Side-chain changes in an antibody Fv directed at a glutaredoxin domain

The surface covered by this antibody Fv centred on a stretch of strand in a glutaredoxin domain-containing protein from the plant group Pentapetalae. It took in the neighbouring glycine-containing loops and parts of several helices. Every structure and every effect on binding described here came from computation, with no experimental measurement behind it.

Target sequence: MCHCSYCIKESDEFCTYIVVDHQDLKMEKVTRLASEKGVVIFTKSSCCLCYAVNILFQEIGVSPVVHEIDQDPDGREMEKALMRLGCNAPVPAVFIGGKLMGSTNEIMSMHLSGSLTQLLKPYQTSLS

Starting Fv: VH: QVQLVQSGAEVKKPGASVKVSCKASGYWHYNQFINWVRQAPGQGLEWMGDIGIEVDFVQYDKKFQGRVTMTRDTSISTAYMELSRLRSDDTAVYYCARPASPSLIDKTFAVWGQGTTVTVSS VL: DIQMTQSPSFLSASVGDRVTITCRASQGINNNLAWYQQKPEKAPKRLIYAASNLESGVPSRFSGSGSGTEFTLTISSLQPEDFATYYCQQGSPQTSTFGQGTKLEIK

Backbone model:
């Protein structure tokens, strides 16, 4: 947990200290975006593993909603929020039905075991 | 401090249904899930599925698919597990459980309810 | 699904003994492994998480090791209160699986 304090100056002789907990600044934004129906992936535009995970989902027949956090003005705080949710990579961060499923290693492990395809069935598009 | 408090013991006949409640108190993360685990007398622990309190997500182990329904009431921080078409081998203690906090490296259960004994007998 | 195989199923030992219990996963689970102690009529109590991290309040005679597919719980010097059933658990994001248990009894 990261805390910072700083002085809000009301006069040269007095300070009021405010403690800001940075861990919560954009948690609501991240959880709102992650709660969109289907599959949501938080990425960075230069992330090769993010690209690979997105391609895996497309091969399974799922079109994820992608949020590129390095293109978002809140990106730094969103990155901290993803780490607080348990994704220390922090990208790709993959949410299925609003539940954080993991980053690259977790998703690939689920795919190799067959459990990913089964979990994704409700979210597959009709591709016939 | 997070606590999970379950509803009381139940006695049911074969073919009936049972609904067990699990009320959560204390701190609550968005990505927190209530897991249901049962244990028949003299047997091991058997995971049944999980449900999000804040997240609208539910999944069931394949053994229980079609007989189990998990629901929740977010206004009172309570999860429910309903098992239908009960058989005598559904006699067990039913637990709810959850991880300590969201983590990709610690999805195992730090917090357990006290257990709810369900007895299915003719 | 990831299957967890625990050995031995039954273990008889004396106070002061060093005991080990082994858990094997059917596929790699990194360190997503916990150990539980369960006494009769009680809910399981987590002893170890992430393969080797001791839960707060658990005596230091308990330790966990391993990664990947093979894991060990060690009790370095058994105490009377340690006679219980022990379970391992893997914690995947979409499913969870327990070992069948090891009953540790007093000799």
């Amino acid at each position: 947990m990261c805390h910072c304090s700083y002085c809000i100056k009301e006069s040269d002789e007095f300070c009021t200290y405010i403690v800001v907990d940075h861990q919560d600044l954009k948690m609501e934004k991240v959880t709102r975006l992650a709660s969109e129906k289907g599959v949501v992936i938080f990425t960075k535009s230069s992330c090769c593993l993010c690209y690979a995970v997105n391609i895996l989902f497309q091969e399974i027949g799922v079109s994820p909603v992608v949020h590129e956090i390095d293109q978002d003005p809140d990106g730094r705080e969103m990155e901290k929020a993803l780490m607080r949710l348990g994704c220390n990579a922090p990208v790709p961060a993959v949410f299925i039905g609003g539940k954080l499923m993991g980053s690259t290693n977790e998703i690939m492990s689920m795919h190799l075991s067959g459990s990913l395809t089964q979990l994704l069935k409700p979210y597959q598009t009709s591709l016939s | 401090q997070v606590q999970l408090v379950q509803s009381g013991a139940e006695v049911k006949k074969p073919g009936a249904s049972v609904k067990v409640s699990c009320k959560a108190s204390g701190y609550w993360h968005y990505n927190q899930f209530i897991n249901w685990v049962r244990q028949a007398p003299g047997q091991g622990l058997e995971w049944m599925g999980d449900i999000g309190i804040e997240v609208d997500f539910v999944q069931y182990d394949k053994k229980f698919q079609g007989r189990v329904t998990m629901t929740r009431d977010t206004s009172i921080s309570t999860a429910y597990m309903e098992l239908s078409r009960l058989r005598s081998d559904d006699t067990a203690v039913y637990y709810c459980a959850r991880p300590a906090s969201p983590s990709l490296i610690d999805k195992t259960f730090a917090v357990w309810g006290q257990g709810t004994t369900v007895t299915v007998s003719s | 699904d990831i299957q967890m195989t625990q050995s031995p199923s039954f273990l008889s030992a004396s106070v002061g003994d060093r005991v080990t219990i082994t858990c094997r996963a059917s596929q790699g689970i990194n360190n997503n492994l916990a150990w539980y102690q369960q006494k009769p009529e009680k809910a399981p109590k987590r002893l170890i998480y992430a393969a080797s991290n001791l839960e707060s309040g658990v005596p230091s005679r308990f330790s966990g090791s391993g990664s990947g597919t093979e894991f060990t719980l060690t009790i370095s010097s058994l105490q009377p209160e340690d006679f219980a059933t022990y379970y391992c658990q893997q914690g995947s994001p979409q499913t969870s699986t327990f070992g069948q248990g090891t009953k540790l009894e007093i000799k």

Binder residues are marked HC (heavy chain) or LC (light chain), and unmarked residues belong to the target. Numbering runs sequentially along each chain and follows no antibody convention. Each mutant was made from, and compared with, the best design up to that point, called the parent.

1. Changing HC phenylalanine 57 to arginine was predicted to be unfavorable for binding. In the parent, this CDR-H2 ring lay against Ile96, Gly97, Lys99, Met101 and Leu119. The mutant could not be placed reliably on the target, but a positive charge would plausibly suit neither this mostly nonpolar patch nor its lysine. The starting design remained the parent.

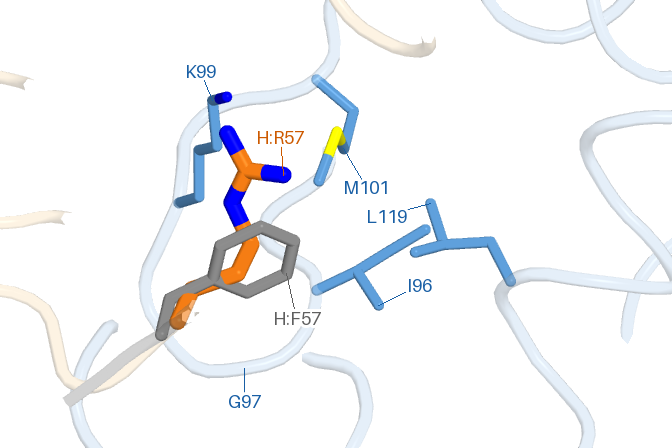
HC phenylalanine 57 to arginine is overlaid on the parent's pose, with the old side chain gray, the new one orange, and target Ile96, Gly97, Lys99, Met101 and Leu119 blue. Throughout, dashed lines are the polar contacts of just the one model drawn; the discussion ignores those that don't recur across predictions.

2. HC phenylalanine 33 to asparagine, applied to the same parent, yielded a looser predicted binder. The CDR-H1 ring had rested against Lys99, and a small amide probably could not cover the lysine's hydrocarbon stem as well. No dependable model of the complex emerged to check this, and the change was dropped.

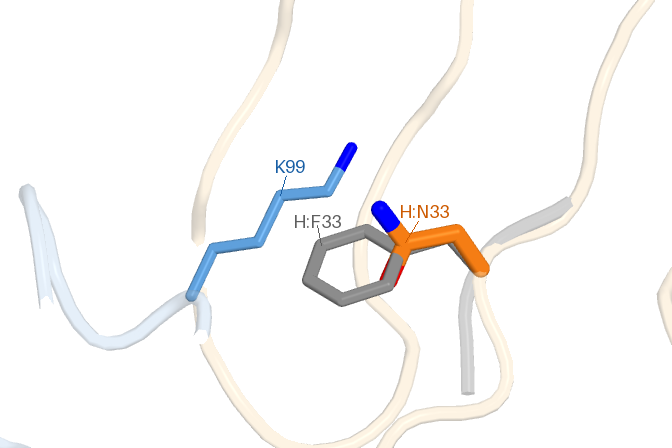
HC phenylalanine 33 to asparagine is overlaid on the parent's pose beside target Lys99.

3. What LC glutamine 94 to isoleucine produced was much tighter predicted binding. Both side chains at this CDR-L3 position touched Met110, Ser115 and Leu119, so the gain probably came from a better chemical match to a largely hydrophobic helical surface. It arose even though HC Tyr30 and HC Asn31 lost their hydrogen bonds to the backbone of Gly98 and Leu100, respectively. This mutant became the parent.

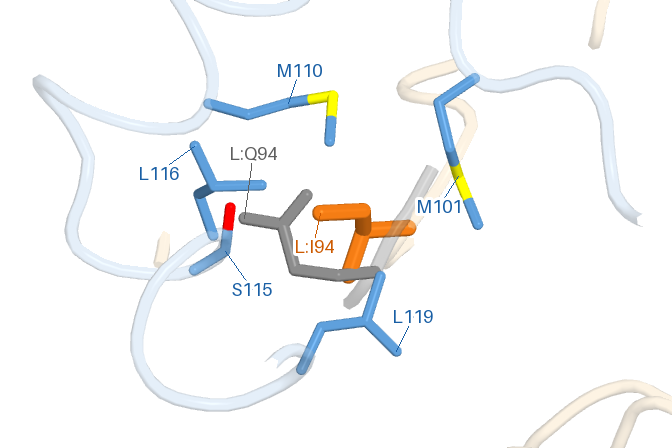
LC glutamine 94 to isoleucine is shown with target Met101, Met110, Ser115, Leu116 and Leu119.

4. For the mutant combining HC histidine 29 to phenylalanine with HC asparagine 31 to lysine, computed binding was far weaker than the parent's. Within CDR-H1, HC Phe29 reached Asp24, whereas the histidine had lacked a steady partner. HC Asn31 had lain against Leu85, but the lysine only grazed Thr31 and Ser35, and the Fv sat differently on the target. This mutant alone could not show which change was responsible, and the pair was discarded.

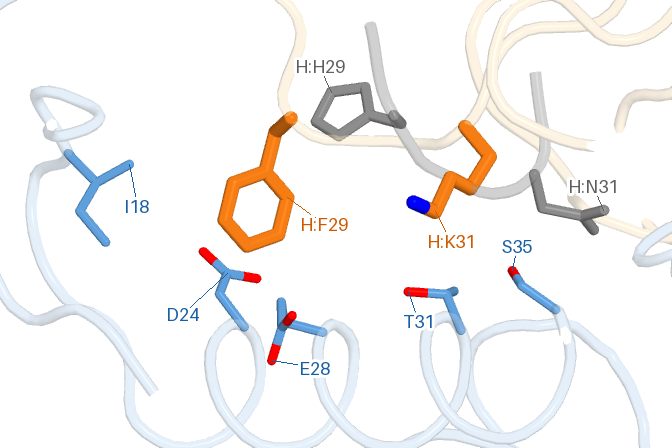
HC histidine 29 to phenylalanine and HC asparagine 31 to lysine are shown near target Asp24, Glu28, Thr31 and Ser35, with the parent overlaid on the new pose.

5. With HC aspartate 50 to glycine and LC proline 93 to glycine, predicted binding trailed the parent's by a wide margin. Both original residues had held Lys99, HC Asp50 through a salt bridge and LC Pro93 through a backbone hydrogen bond. The proline had also touched Met101 and Met110. The mutant had no reliable placement and was set aside. Lost charge pairing, a more flexible CDR-L3, or both could have contributed.

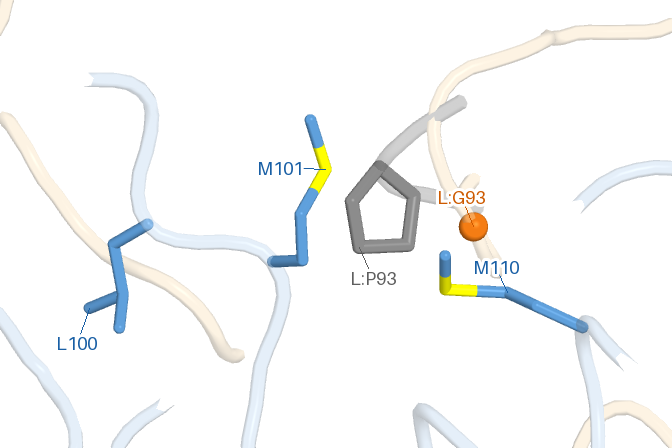
LC proline 93 to glycine is overlaid on the parent's pose near target Leu100, Met101 and Met110.

6. In the HC leucine 104 to threonine mutant, the modelled hold on the target was weaker. The CDR-H3 leucine had spanned loop residues Gly86 and Cys87 and strand residues Leu100 and Gly102, whereas threonine merely brushed Gly86. The shorter, more polar side chain apparently could not fill that space, and leucine was retained.

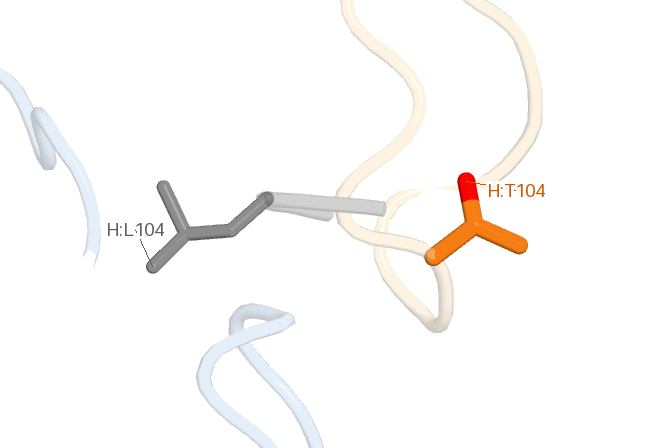
HC leucine 104 to threonine is shown with the parent overlaid on the new pose.

7. Changing HC proline 102 to tryptophan was predicted to be highly unfavorable for binding. The proline had only skimmed Arg84, Leu85 and Gly86, so lost contacts hardly explained the size of the effect, and the mutant's position was uncertain. Proline may have shaped CDR-H3, or the indole may have been too bulky. The parent was kept.

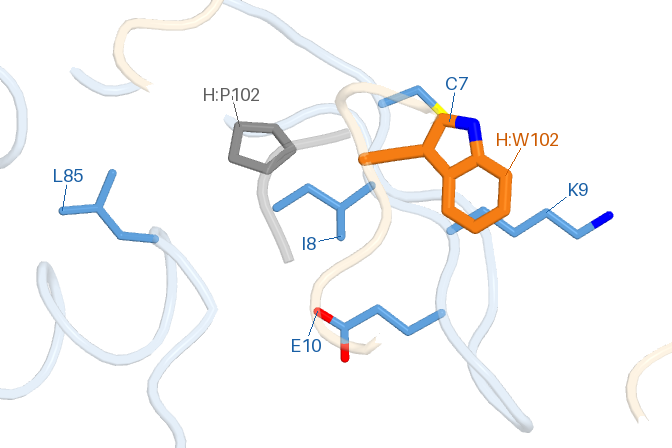
HC proline 102 to tryptophan is overlaid on the parent's pose near target Cys7, Ile8, Lys9, Glu10 and Leu85.

8. HC phenylalanine 57 to threonine yielded a much looser binder in the prediction and was not kept. The ring had covered Gly97, Lys99, Met101 and Leu119, and without it no trustworthy complex was obtained. Since a small neutral residue had now fared poorly as well as arginine, loss of the broad nonpolar ring seemed a better explanation than charge alone.

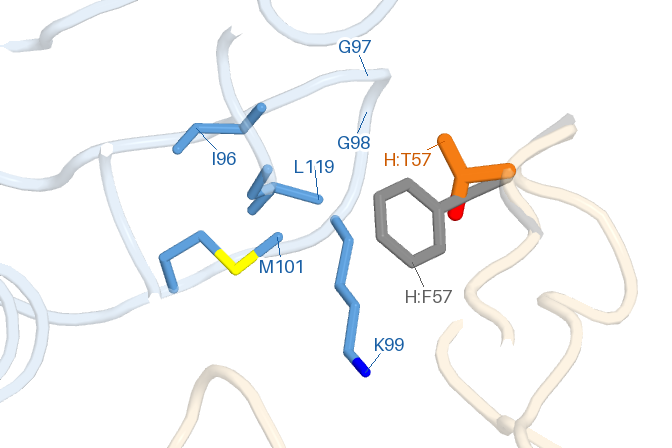
HC phenylalanine 57 to threonine is overlaid on the parent's pose near target Ile96 through Lys99, Met101 and Leu119.

9. What HC histidine 29 to leucine and HC valine 55 to asparagine together produced was weaker predicted binding. Neither residue at HC position 29 made steady contact. In CDR-H2, valine had rested on Gly98, while asparagine scarcely reached Ser35. The Fv shifted, giving CDR-H1 new contacts with Glu28, Ser35 and Gly98 but separating HC Phe57 from Lys99, Met101 and Leu119. That trade may explain the loss, although neither change was isolated. Both were dropped.

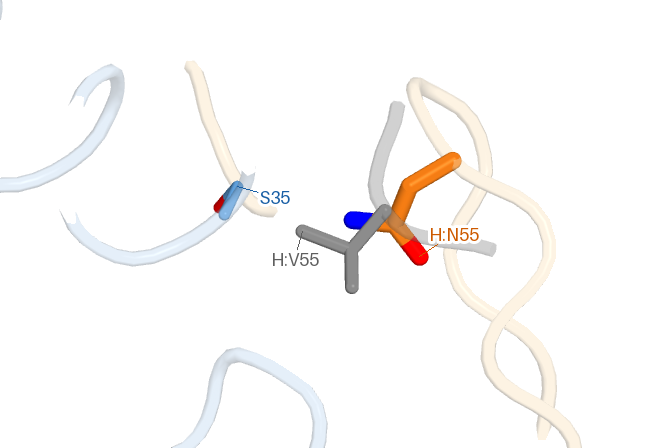
HC valine 55 to asparagine is shown beside target Ser35, with the parent overlaid on the new pose.

10. When HC isoleucine 105 to alanine was assessed, computed binding was weaker than the parent's. Neither side chain at this CDR-H3 position touched the target consistently, so the contacts did not explain the result. The parent stayed as it was.

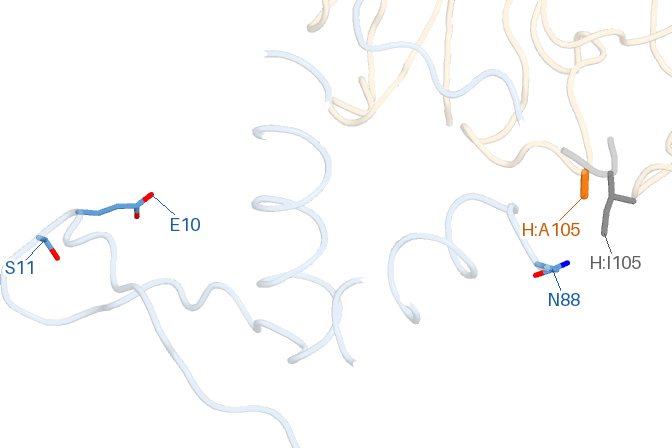
HC isoleucine 105 to alanine is shown with target Glu10, Ser11 and Asn88.

11. With HC histidine 29 to phenylalanine alone, predicted binding far surpassed the parent's. Where histidine had found no steady partner, the ring lay against Met27 and Glu28, probably burying additional nonpolar surface. The Fv shifted so that HC Tyr30 met Met27, HC Asn31 hydrogen-bonded to Ser35 and HC Phe33 reached Gly98. Meanwhile HC Leu104 left Cys87, and LC Gln27 left Ser109 and Ser113. This mutant became the parent. It differed from mutant 4 only at HC position 31, which implicated the lysine in that earlier loss.

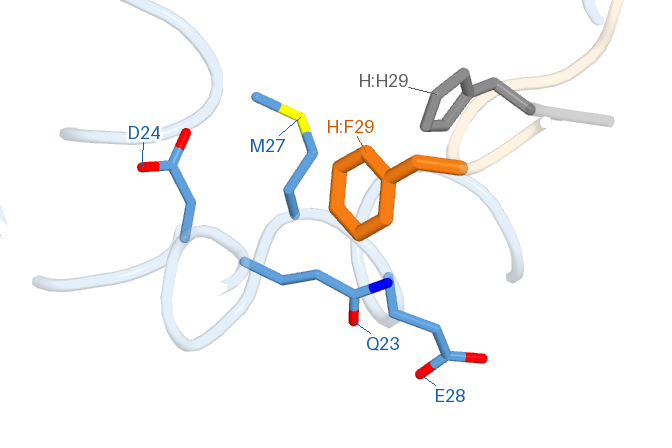
HC histidine 29 to phenylalanine is shown near target Gln23, Asp24, Met27 and Glu28, with the preceding design overlaid on the new pose.

12. In the HC tryptophan 28 to threonine mutant, the predicted hold on the target was essentially unchanged. Neither CDR-H1 residue made lasting contact, which probably explained the tolerance for so different a side chain. A new hydrogen bond from HC Ser103 to the Leu85 backbone brought no evident net benefit, and the change was not carried forward.

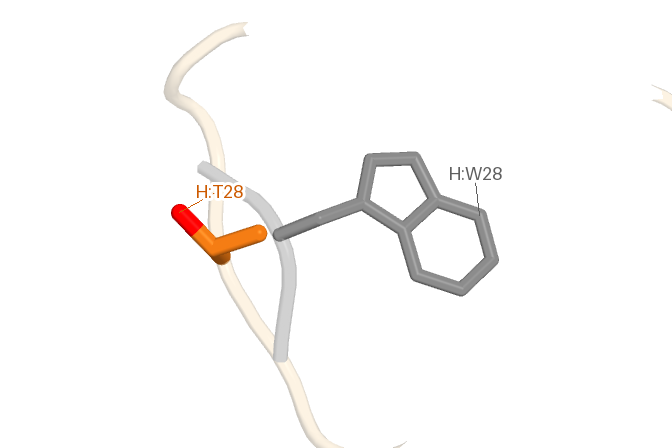
HC tryptophan 28 to threonine is shown in close-up.

13. Changing HC isoleucine 105 to arginine together with HC lysine 107 to glutamine was predicted to be favorable for binding. In this parent, the isoleucine touched Gly86. Arginine kept that contact and hydrogen-bonded to Asn88 and to the backbone of Met83 and Arg84, as suits a long side chain rich in donors. HC Gln107 lightly touched Lys99, whereas the lysine had made no steady contact, and removing its charge may have eased repulsion. The credit could not be divided here, and both changes passed into the new parent.

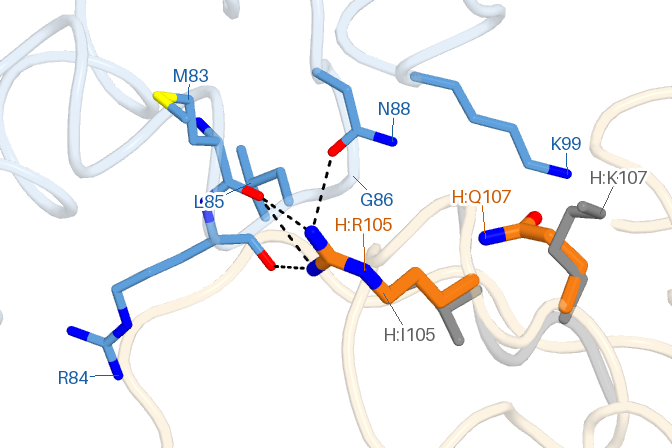
HC isoleucine 105 to arginine and HC lysine 107 to glutamine are shown with target Met83 through Gly86, Asn88 and Lys99.

14. HC phenylalanine 57 to glutamate, applied to this parent, yielded a looser predicted binder. Glutamate stayed against Gly97 and hydrogen-bonded to Tyr123, but gave up Lys99, Met101 and Leu119. As the Fv shifted, HC Tyr30 moved from Met27 to Thr31, Arg32 and Ser35, while HC Asn31 lost Ser35 and HC Phe33 lost Gly98. The new contacts apparently did not repay the lost packing, and phenylalanine stayed.

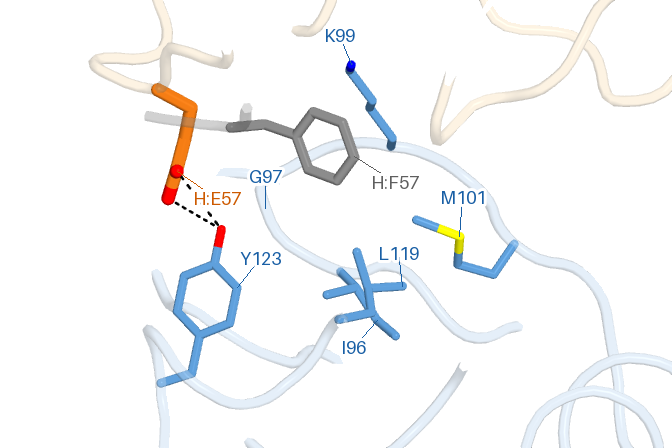
HC phenylalanine 57 to glutamate is shown with target Ile96, Gly97, Lys99, Met101, Leu119 and Tyr123.

15. What HC arginine 105 to histidine produced was roughly unaltered predicted binding. Histidine touched Gly86 but made none of arginine's hydrogen bonds, and HC Phe33 lost contact with Gly98. Those bonds therefore seemed to add little, perhaps because polar groups must give up water to form them. The gain in mutant 13 could not safely be assigned to them. The parent kept its arginine.

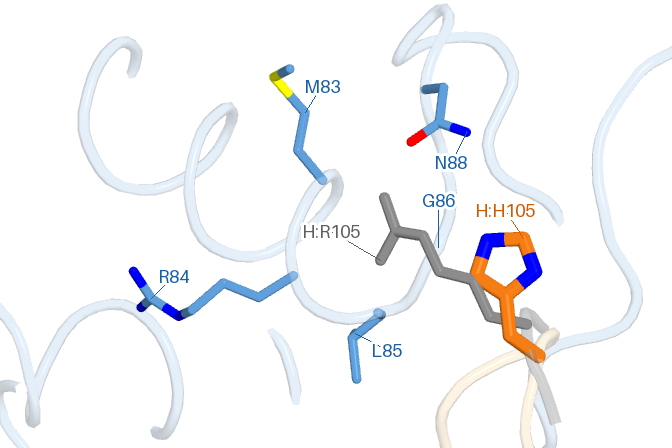
HC arginine 105 to histidine is shown with target Met83 through Gly86 and Asn88.

16. For HC aspartate 50 to glycine on its own, computed binding was far weaker than the parent's. The salt bridge from CDR-H2 to Lys99 vanished, and glycine made no steady contact. The Fv shifted, forming contacts with Thr31, Leu85 and Lys99 elsewhere, but CDR-H1 lost its packing against Met27 and its hydrogen bond to Ser35. The charge pair thus appeared to help position the whole interface, and aspartate was retained.

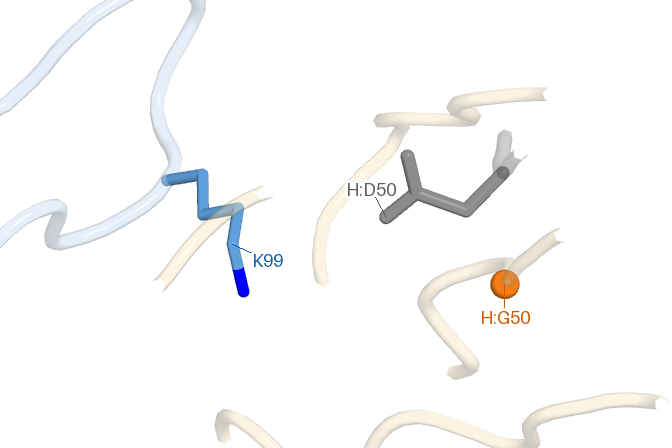
HC aspartate 50 to glycine is shown beside target Lys99.

17. Predicted binding by the HC leucine 104 to serine mutant fell far behind the parent's. Serine preserved the main-chain hydrogen bond with Leu85 and the contact with Leu100, but lost Gly86 and Gly102, while HC Arg105 lost its bond to Asn88. As with threonine, a small polar residue seemed unable to replace leucine's nonpolar bulk, and the change was rejected.

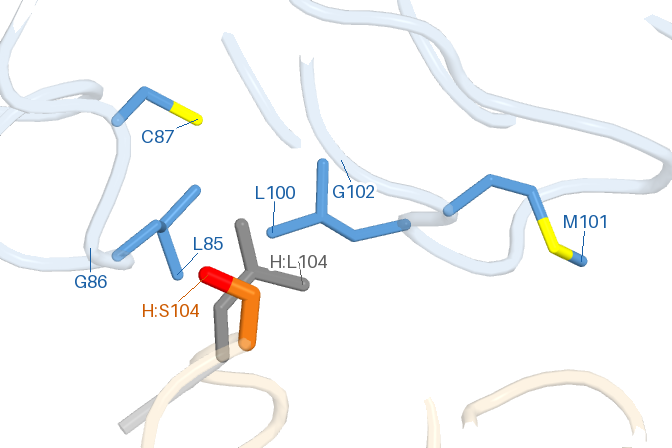
HC leucine 104 to serine is shown with target Leu85 through Cys87 and Leu100 through Gly102.

The best design was mutant 13, which carried LC Ile94, HC Phe29, HC Arg105 and HC Gln107 and was predicted to bind far more tightly than the starting Fv.

Final Fv: VH: QVQLVQSGAEVKKPGASVKVSCKASGYWFYNQFINWVRQAPGQGLEWMGDIGIEVDFVQYDKKFQGRVTMTRDTSISTAYMELSRLRSDDTAVYYCARPASPSLRDQTFAVWGQGTTVTVSS VL: DIQMTQSPSFLSASVGDRVTITCRASQGINNNLAWYQQKPEKAPKRLIYAASNLESGVPSRFSGSGSGTEFTLTISSLQPEDFATYYCQQGSPITSTFGQGTKLEIK

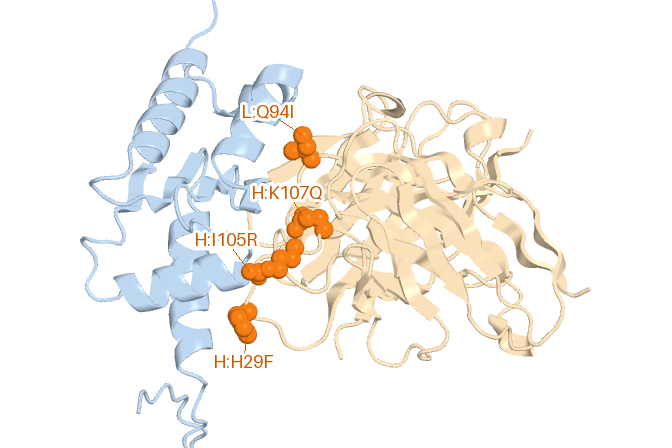
The whole final complex is shown with the target pale blue, the binder pale orange, and side chains that differ from the start as orange spheres.

The predictions favored a binder that surrounded Lys99 with an acidic partner at HC position 50, aromatic rings at HC positions 33 and 57, and the backbone of LC Pro93. Around this centre they favored hydrophobic side chains: HC Leu104 between Gly86 and the Leu100 strand, LC Ile94 against Met110, and HC Phe29 against Met27. They also preferred proline to tryptophan at HC position 102, beside Leu85, and asparagine to lysine at HC position 31, beside Ser35. There was more latitude at HC position 28, and HC position 105 accepted histidine about as well as arginine. The main changes to avoid were removing the acid opposite Lys99 and replacing the nonpolar side chains at HC positions 33, 57 and 104 with polar or charged ones, even where a hydrogen bond was kept or gained.